Mutating a nanobody against a DUF423 domain-containing protein

The target was a DUF423 domain-containing protein from unclassified Ignavibacteria, possibly just one domain of it: MAHYKKWIFIGGFFGFTGVALGAFGAHIISGKIPENLYDAYKTGILYHLIHSVIIIAIGFSSSKDFNTSAFYFSIGIILFSFSLYIYSLTGNTSFTIITPFGGVSFLLGWITLMWKAISKR

The starting nanobody, numbered sequentially along its chain, was: QVKLQESGGGLVQPGGSLRLSCASSVPVGYFKRAGWYRQAPGKQRELVAGITSRGTTNYADSVKGRFTISRDDAKNTVFLQMNSLTTEDTAVYYCNAIVLILGKEYEYWGQGTQVTVSS

Modelled complex:
Amino acid sequence: MAHYKKWIFIGGFFGFTGVALGAFGAHIISGKIPENLYDAYKTGILYHLIHSVIIIAIGFSSSKDFNTSAFYFSIGIILFSFSLYIYSLTGNTSFTIITPFGGVSFLLGWITLMWKAISKR
Amino acid sequence: QVKLQESGGGLVQPGGSLRLSCASSVPVGYFKRAGWYRQAPGKQRELVAGITSRGTTNYADSVKGRFTISRDDAKNTVFLQMNSLTTEDTAVYYCNAIVLILGKEYEYWGQGTQVTVSS
């Protein structure tokens, strides 16, 4: 019944955590790690928040046609943004191996969104 | 805590090249700044090249165009490529890093590597 409300909830969760982690970055981390690491953290926040909004929008569309895109966007946030958070807080470039897979997941989310928007009836 | 180990020094003829490496025991991502200094006999230690966390470089006038500093965060190493060496480049070369941890800056030095330019 509430599949579209599920995506509203998931997108809301990512929105909430994106704001919380953004505040943590601005008030706790800023100035305490080198600028290149903080830049990576901010990139993680940007992609985290932008894609949370798209997931919510898919939820409000009330259409199951875009569920695959919402899934890819969710995986993208987890792999892309959180790998950057870990990289920024540890300085360990090993975690950046995961980041491109998150980027691919974001791209698949956008491609499937466009595909479903123009699909034949 | 942080250990910096230089390598790549040695004897080279004028006009030759050497590549110095500075290996770090901690991620180079923690370096707010890194650099190479040198000290010739009877002289004060001088900055040769520096690099910031964002990759901005600066050089002493005496080495501009001949030396290139770089960093490789994956290898935890800072490099100094030295080309067109002259006898005036003979010195002990030291790796230096300013490490930013929890808002505090800490300065570390390597033990140095001898570079001798002589025919």

All structures and effects described here were computed, and none was measured by experiment.

1. A first note, on L100K: predicted binding went down. In the starting design, which served as the first template, Leu100 of CDR3 lay against the target's Lys32, Ile33 and Pro34 loop. The mutant could not be placed reliably. Lysine probably suited this largely nonpolar contact poorly, and it may also have been repelled by Lys32.

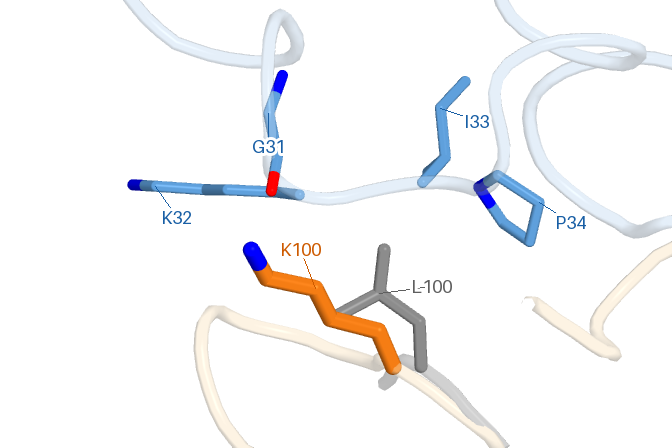
L100K overlaid on the template's pose near target Gly31 to Pro34, with the old side chain gray, the new one orange and target residues blue. Throughout, dashed lines are the polar contacts of just the one model drawn; a bond that most other predictions lack is treated as absent in the text.

2. Set against the template, L102Q was predicted to underperform. Leu102, also in CDR3, had only grazed the target's Lys32, yet glutamine left the docking uncertain. So faint a contact did not explain the loss.

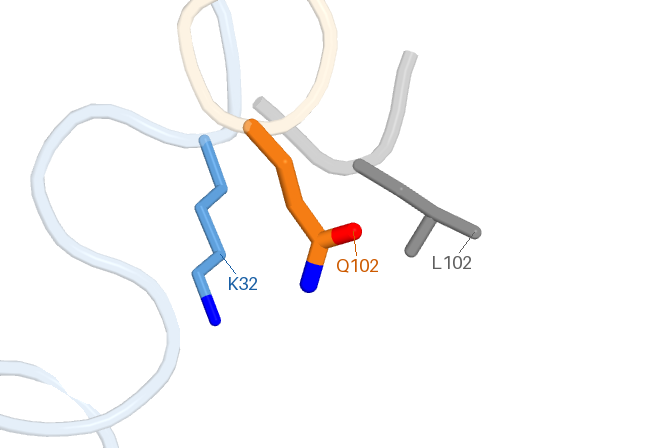
L102Q overlaid on the template's pose beside target Lys32.

3. Basically, P27L pushed predicted binding downward. Pro27 in CDR1 had rested on the target's loop residue Gly91, and the leucine mutant gave no dependable model of the complex. Proline restricts the backbone, so it may have held CDR1 in a useful shape as well as supplying a compact contact.

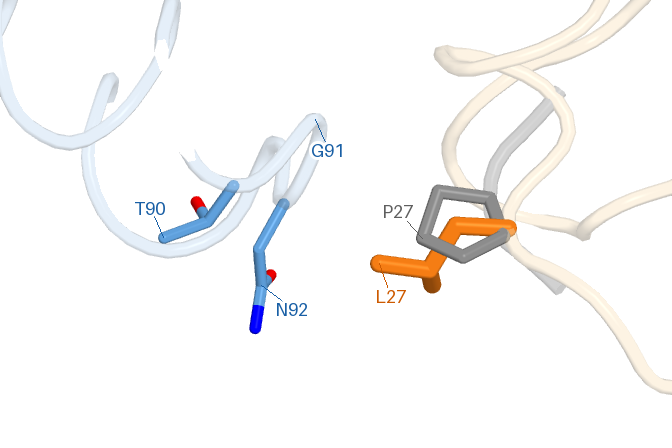
P27L near target Thr90, Gly91 and Asn92.

4. Following Y30F, the modelled complex was far more stable. Tyr30 in CDR1 had leaned on the target's Thr90 and hydrogen-bonded to the backbone of Leu89 and Thr90. Phe30 gave up that bonding but packed against Leu37, Thr90 and Gly91. Removing the hydroxyl probably let the ring settle into a nonpolar patch without the cost of stripping water from a polar group. This mutant became the template.

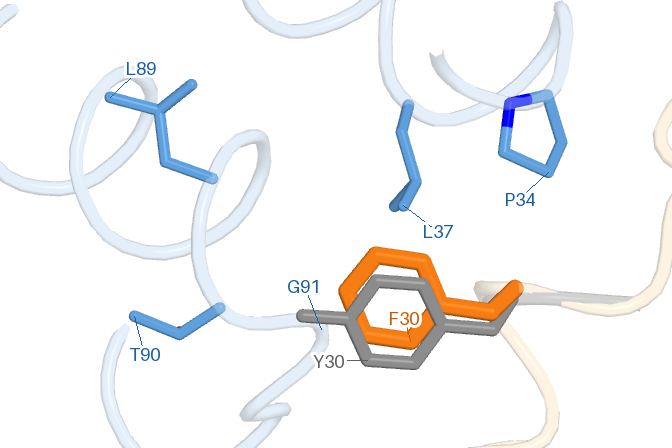
Y30F among target Pro34, Leu37, Leu89, Thr90 and Gly91.

5. Predicted affinity for S53K was badly compromised. In the new template, Ser53 of CDR2 hydrogen-bonded to the backbone of the target's Glu35. With lysine, no credible binding arrangement emerged. A positive charge might seem attractive near a glutamate, but serine's contact was with the main chain, an approach probably too close for a long side chain.

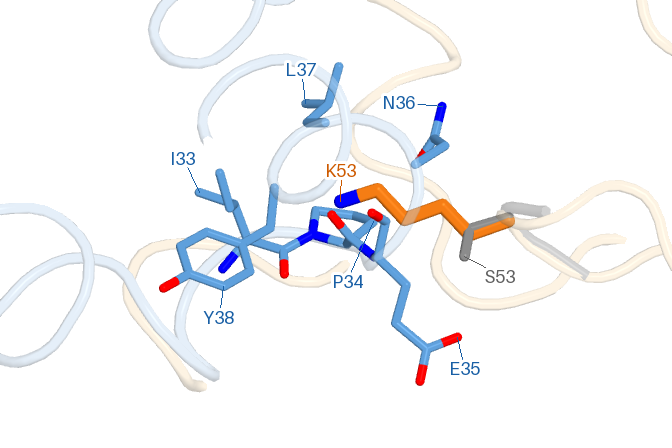
S53K overlaid on the template's pose beside target Ile33 to Tyr38.

6. A note on F30N: computed binding fell sharply. The binder's Phe30 had covered the target's Leu37, Thr90 and Gly91, whereas the asparagine mutant found no convincing placement. A short, polar amide presumably could not replace the ring's broad hydrophobic surface.

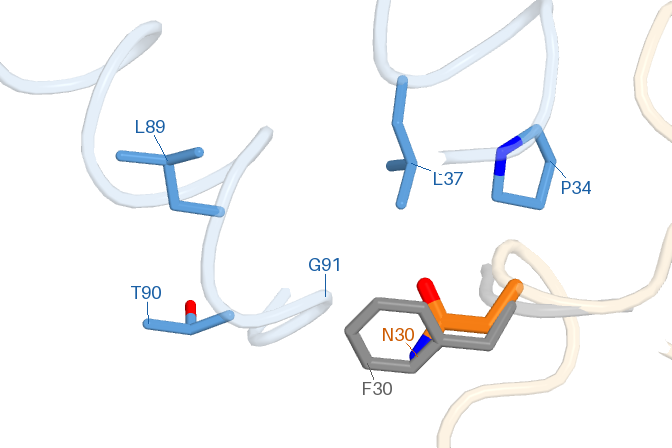
F30N overlaid on the template's pose among target Pro34, Leu37, Leu89, Thr90 and Gly91.

7. Compared with the template, R54D was predicted to do far worse. Arg54 in CDR2 had packed against the target's Glu35 and formed a salt bridge with Asp39, although it also lay near the like-charged Lys42. The mutant's position on the target was uncertain. Reversing the charge removed the means of forming that bridge and probably set one acid against others.

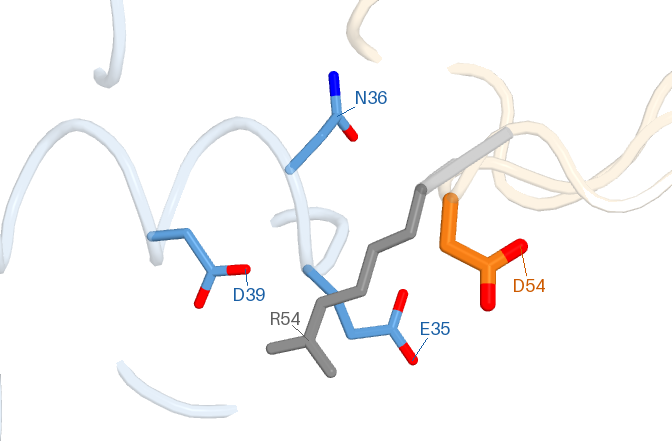
R54D near target Glu35, Asn36 and Asp39.

8. In short, R54Y drove predicted binding steeply downward. The binder's Tyr54 still reached the target, lying against Glu35 and Asn36 and hydrogen-bonding to Asp39. Arginine's salt bridge was gone, however, and shedding the like-charge encounter with Lys42 evidently did not compensate. Together with R54D, this suggested that the acidic patch favored a positive partner over a merely polar one.

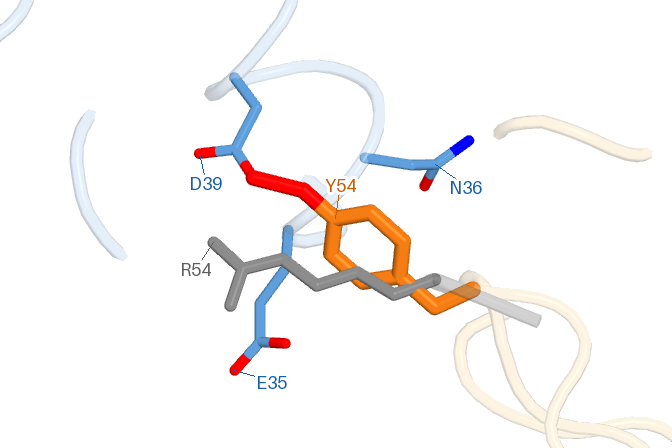
R54Y near target Glu35, Asn36 and Asp39.

9. After G103Y, the complex was predicted to be much less stable. Gly103 in CDR3 had made a backbone-to-backbone hydrogen bond with the target's Lys32, and the mutant could not be docked with confidence. Any residue can offer backbone atoms, but glycine permits close approaches and unusual turns that a bulky tyrosine may have prevented.

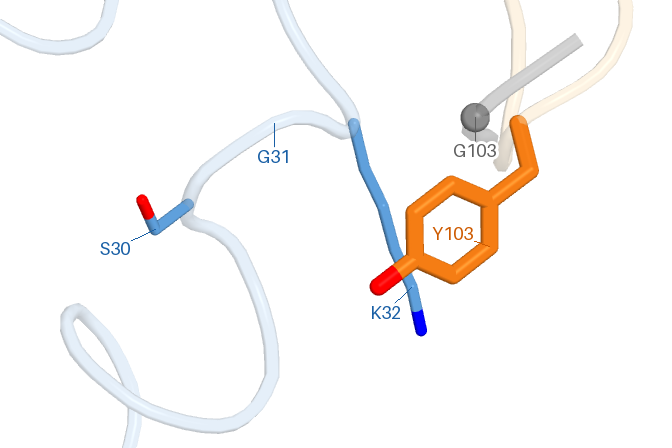
G103Y beside target Ser30, Gly31 and Lys32.

10. For L100Y, predicted affinity was severely reduced. Like leucine, the binder's Tyr100 sat against the target's Lys32, Ile33 and Pro34, but contacts shifted elsewhere. Phe30 gained packing on target Leu89, Ser53 gained a backbone hydrogen bond to target Asn36, and Arg54 moved clear of target Lys42. Meanwhile, Pro27 left target Gly91, and Gly103 lost its backbone bond to Lys32. The larger ring seemed to fit only by displacing the binder from other useful contacts.

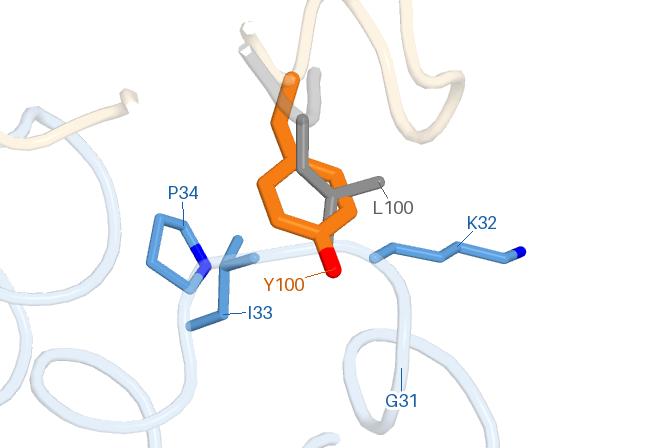
L100Y against target Gly31, Lys32, Ile33 and Pro34.

11. With L100A, expected binding went down markedly. No trustworthy complex was obtained once the binder's Leu100 was trimmed to alanine. A methyl group was probably too short to cover the target's Lys32, Ile33 and Pro34, suggesting that nonpolar character alone was not enough here.

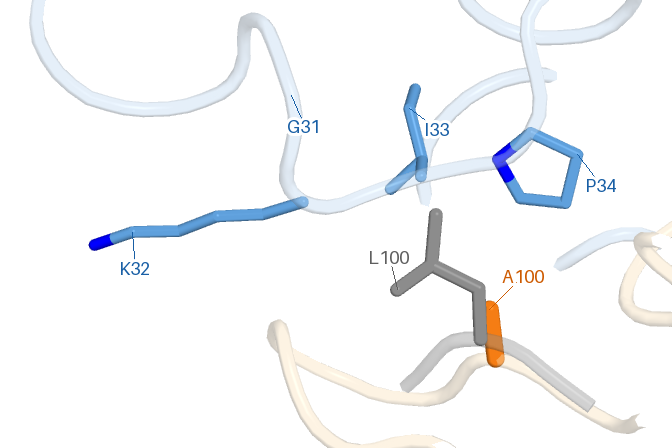
L100A beside target Gly31, Lys32, Ile33 and Pro34.

12. Ranked against the template, L102Y was predicted to outperform it. Where the binder's Leu102 had merely brushed the target's Lys32, Tyr102 packed against Ile29, Ile33 and Leu89. It also made a main-chain hydrogen bond with Lys32 and hydrogen-bonded to the backbone of Leu89, while the binder's Arg54 was no longer close to target Lys42. The ring apparently reached a hydrophobic surface that leucine had left unused, with a partner available for its hydroxyl. This mutant became the template.

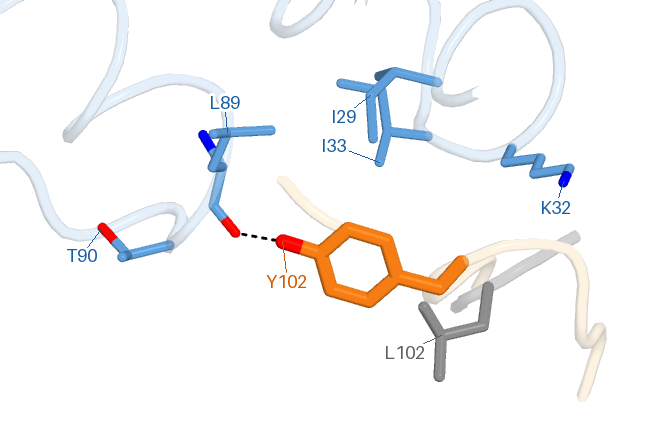
L102Y among target Ile29, Lys32, Ile33, Leu89 and Thr90.

13. Put simply, G103V sent predicted binding far lower. The binder's Gly103 had still been bonded through its backbone to the target's Lys32, and valine left the pose unresolved. Valine is smaller than tyrosine but branches next to the backbone. Both results fitted a need for glycine's flexibility or lack of bulk.

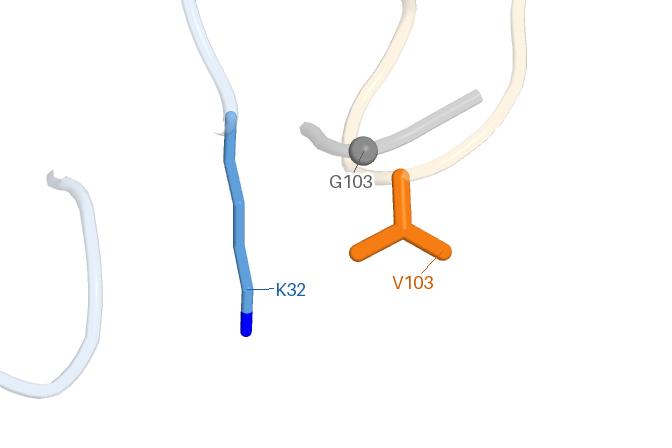
G103V overlaid on the template's pose beside target Lys32.

14. Following I101F, the computed complex was more stable. Residue 101 of CDR3 hardly met the target's Lys32 either before or after, so its own contacts did not explain the gain. Elsewhere, the binder's Phe30 picked up target Ile33 and Ser53 packed against target Asn36, although Tyr102 lost its packing on target Leu89 and Arg54 again approached target Lys42. Phenylalanine may have acted indirectly, by adjusting how CDR3 sat. This mutant became the template.

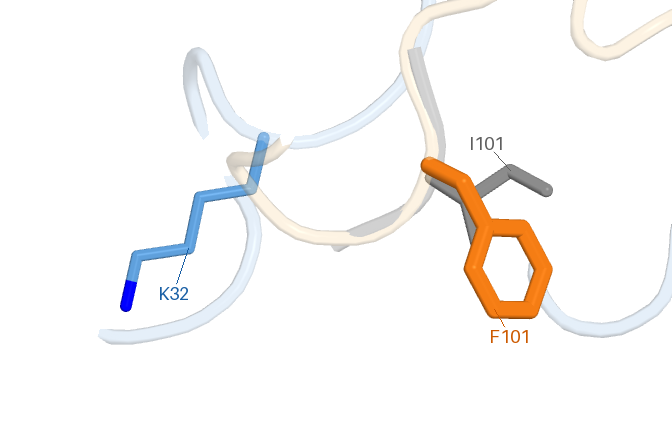
I101F near target Lys32.

15. Affinity for F30Y, a return to the original residue, was predicted to be heavily compromised. The binder's Tyr30 kept phenylalanine's packing on the target's Leu37, Thr90 and Gly91 and regained hydrogen bonding to the backbone of Leu89 and Thr90, but it lost Ile33. The comparison thus favored phenylalanine in both backgrounds. A hydrogen bond need not be a net gain, since the water it displaces and the positioning it demands can cost more than it returns.

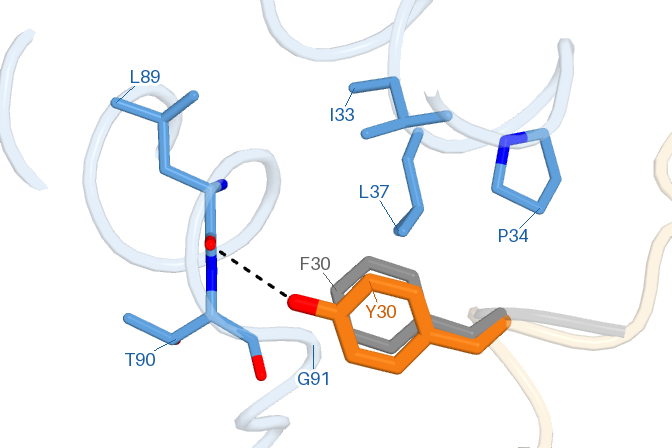
F30Y among target Ile33, Pro34, Leu37, Leu89, Thr90 and Gly91.

16. A note on S53R: modelled binding dropped a long way. The binder's Ser53 had been hydrogen-bonded to the backbone of the target's Glu35 and nestled against Asn36. Arginine, like lysine earlier, yielded no reliable placement. Crowding was a plausible cause, although length and positive charge could not be separated with these mutants.

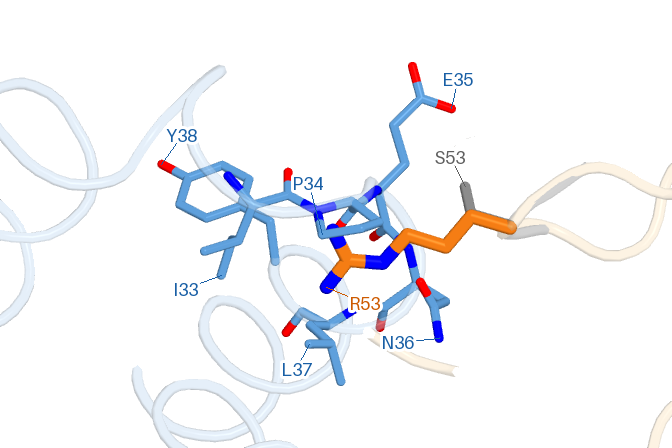
S53R overlaid on the template's pose beside target Ile33 to Tyr38.

17. Next to the template, L100D fell far short in the predictions. The binder's Leu100 had packed along the target's Lys32, Ile33 and Pro34, and the aspartate mutant had no well-defined docking. Pairing with Lys32 might have seemed possible, but this spot had now disfavored both charges, which pointed to hydrophobic packing as leucine's main contribution.

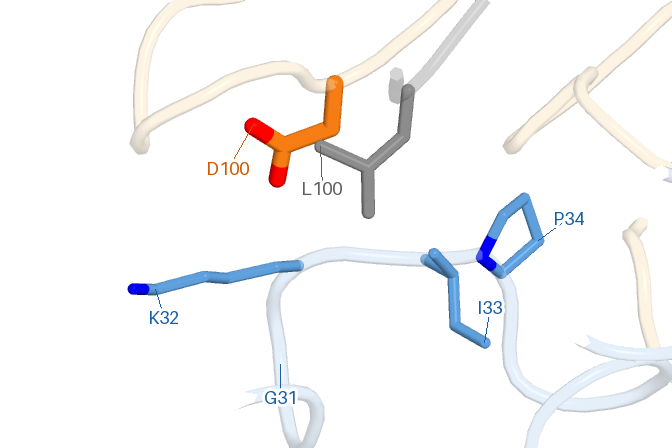
L100D overlaid on the template's pose beside target Gly31 to Pro34.

18. Essentially, Y102R pushed expected binding strongly downward. The binder's Tyr102 had lain against the target's Ile29 and Ile33 and hydrogen-bonded to the backbone of Lys32 and Leu89. With arginine, the complex could not be modelled confidently. As with glutamine earlier, a flexible polar side chain seemed a poor match for the isoleucines, and nearby Lys32 may have added repulsion.

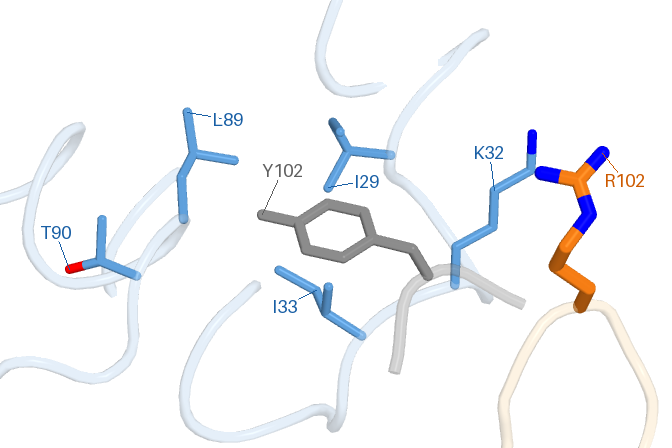
Y102R overlaid on the template's pose among target Ile29, Lys32, Ile33, Leu89 and Thr90.

19. After L100I, the predicted complex was far less stable. Isoleucine matches leucine in size and is similarly hydrophobic, yet this change to the binder left no convincing pose on the target's Lys32, Ile33 and Pro34. The contacts offered no explanation, though branching nearer the backbone may have spoiled the fit or the shape of CDR3.

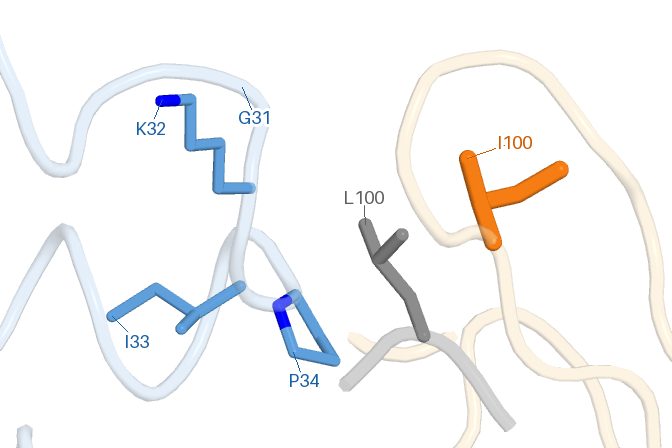
L100I overlaid on the template's pose beside target Gly31 to Pro34.

The best design carried Y30F, I101F and L102Y. It had a confidently modelled interface and was predicted to bind far better than the starting nanobody.

Its sequence was: QVKLQESGGGLVQPGGSLRLSCASSVPVGFFKRAGWYRQAPGKQRELVAGITSRGTTNYADSVKGRFTISRDDAKNTVFLQMNSLTTEDTAVYYCNAIVLFYGKEYEYWGQGTQVTVSS

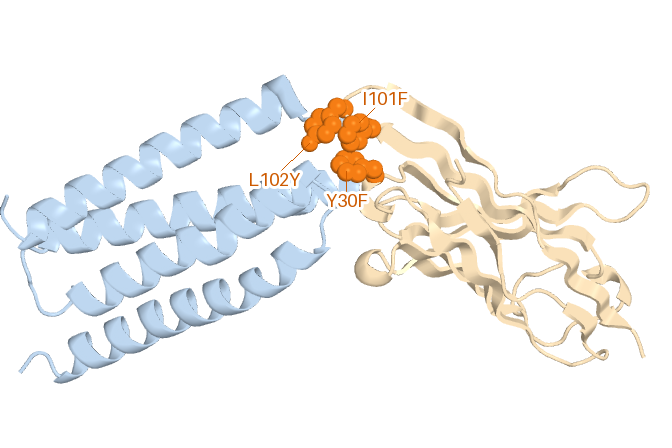
The final complex, with the target pale blue, the binder pale orange and the side chains that differ from the start as orange spheres.

The predictions favored well-fitted rings on the target's nonpolar surface. At binder position 30, that meant phenylalanine against Ile33, Leu37, Thr90 and Gly91, rather than tyrosine or asparagine. At position 102, it meant tyrosine, which covered Ile29 and Ile33 while hydrogen-bonding to the target's backbone. Phenylalanine was also preferred at 101, probably for indirect reasons.

Along the target's Lys32 to Pro34 loop, the models favored leucine at binder position 100 and glycine at 103, while proline at 27 suited the target's Gly91. At the target's Glu35, Asn36 and Asp39, they favored a small serine at binder position 53 and a salt-bridging arginine at 54. The changes they argued against were charge or an altered size or shape at 100, glutamine or arginine at 102, added bulk at 103, leucine at 27, long basic side chains at 53 and loss of the positive charge at 54.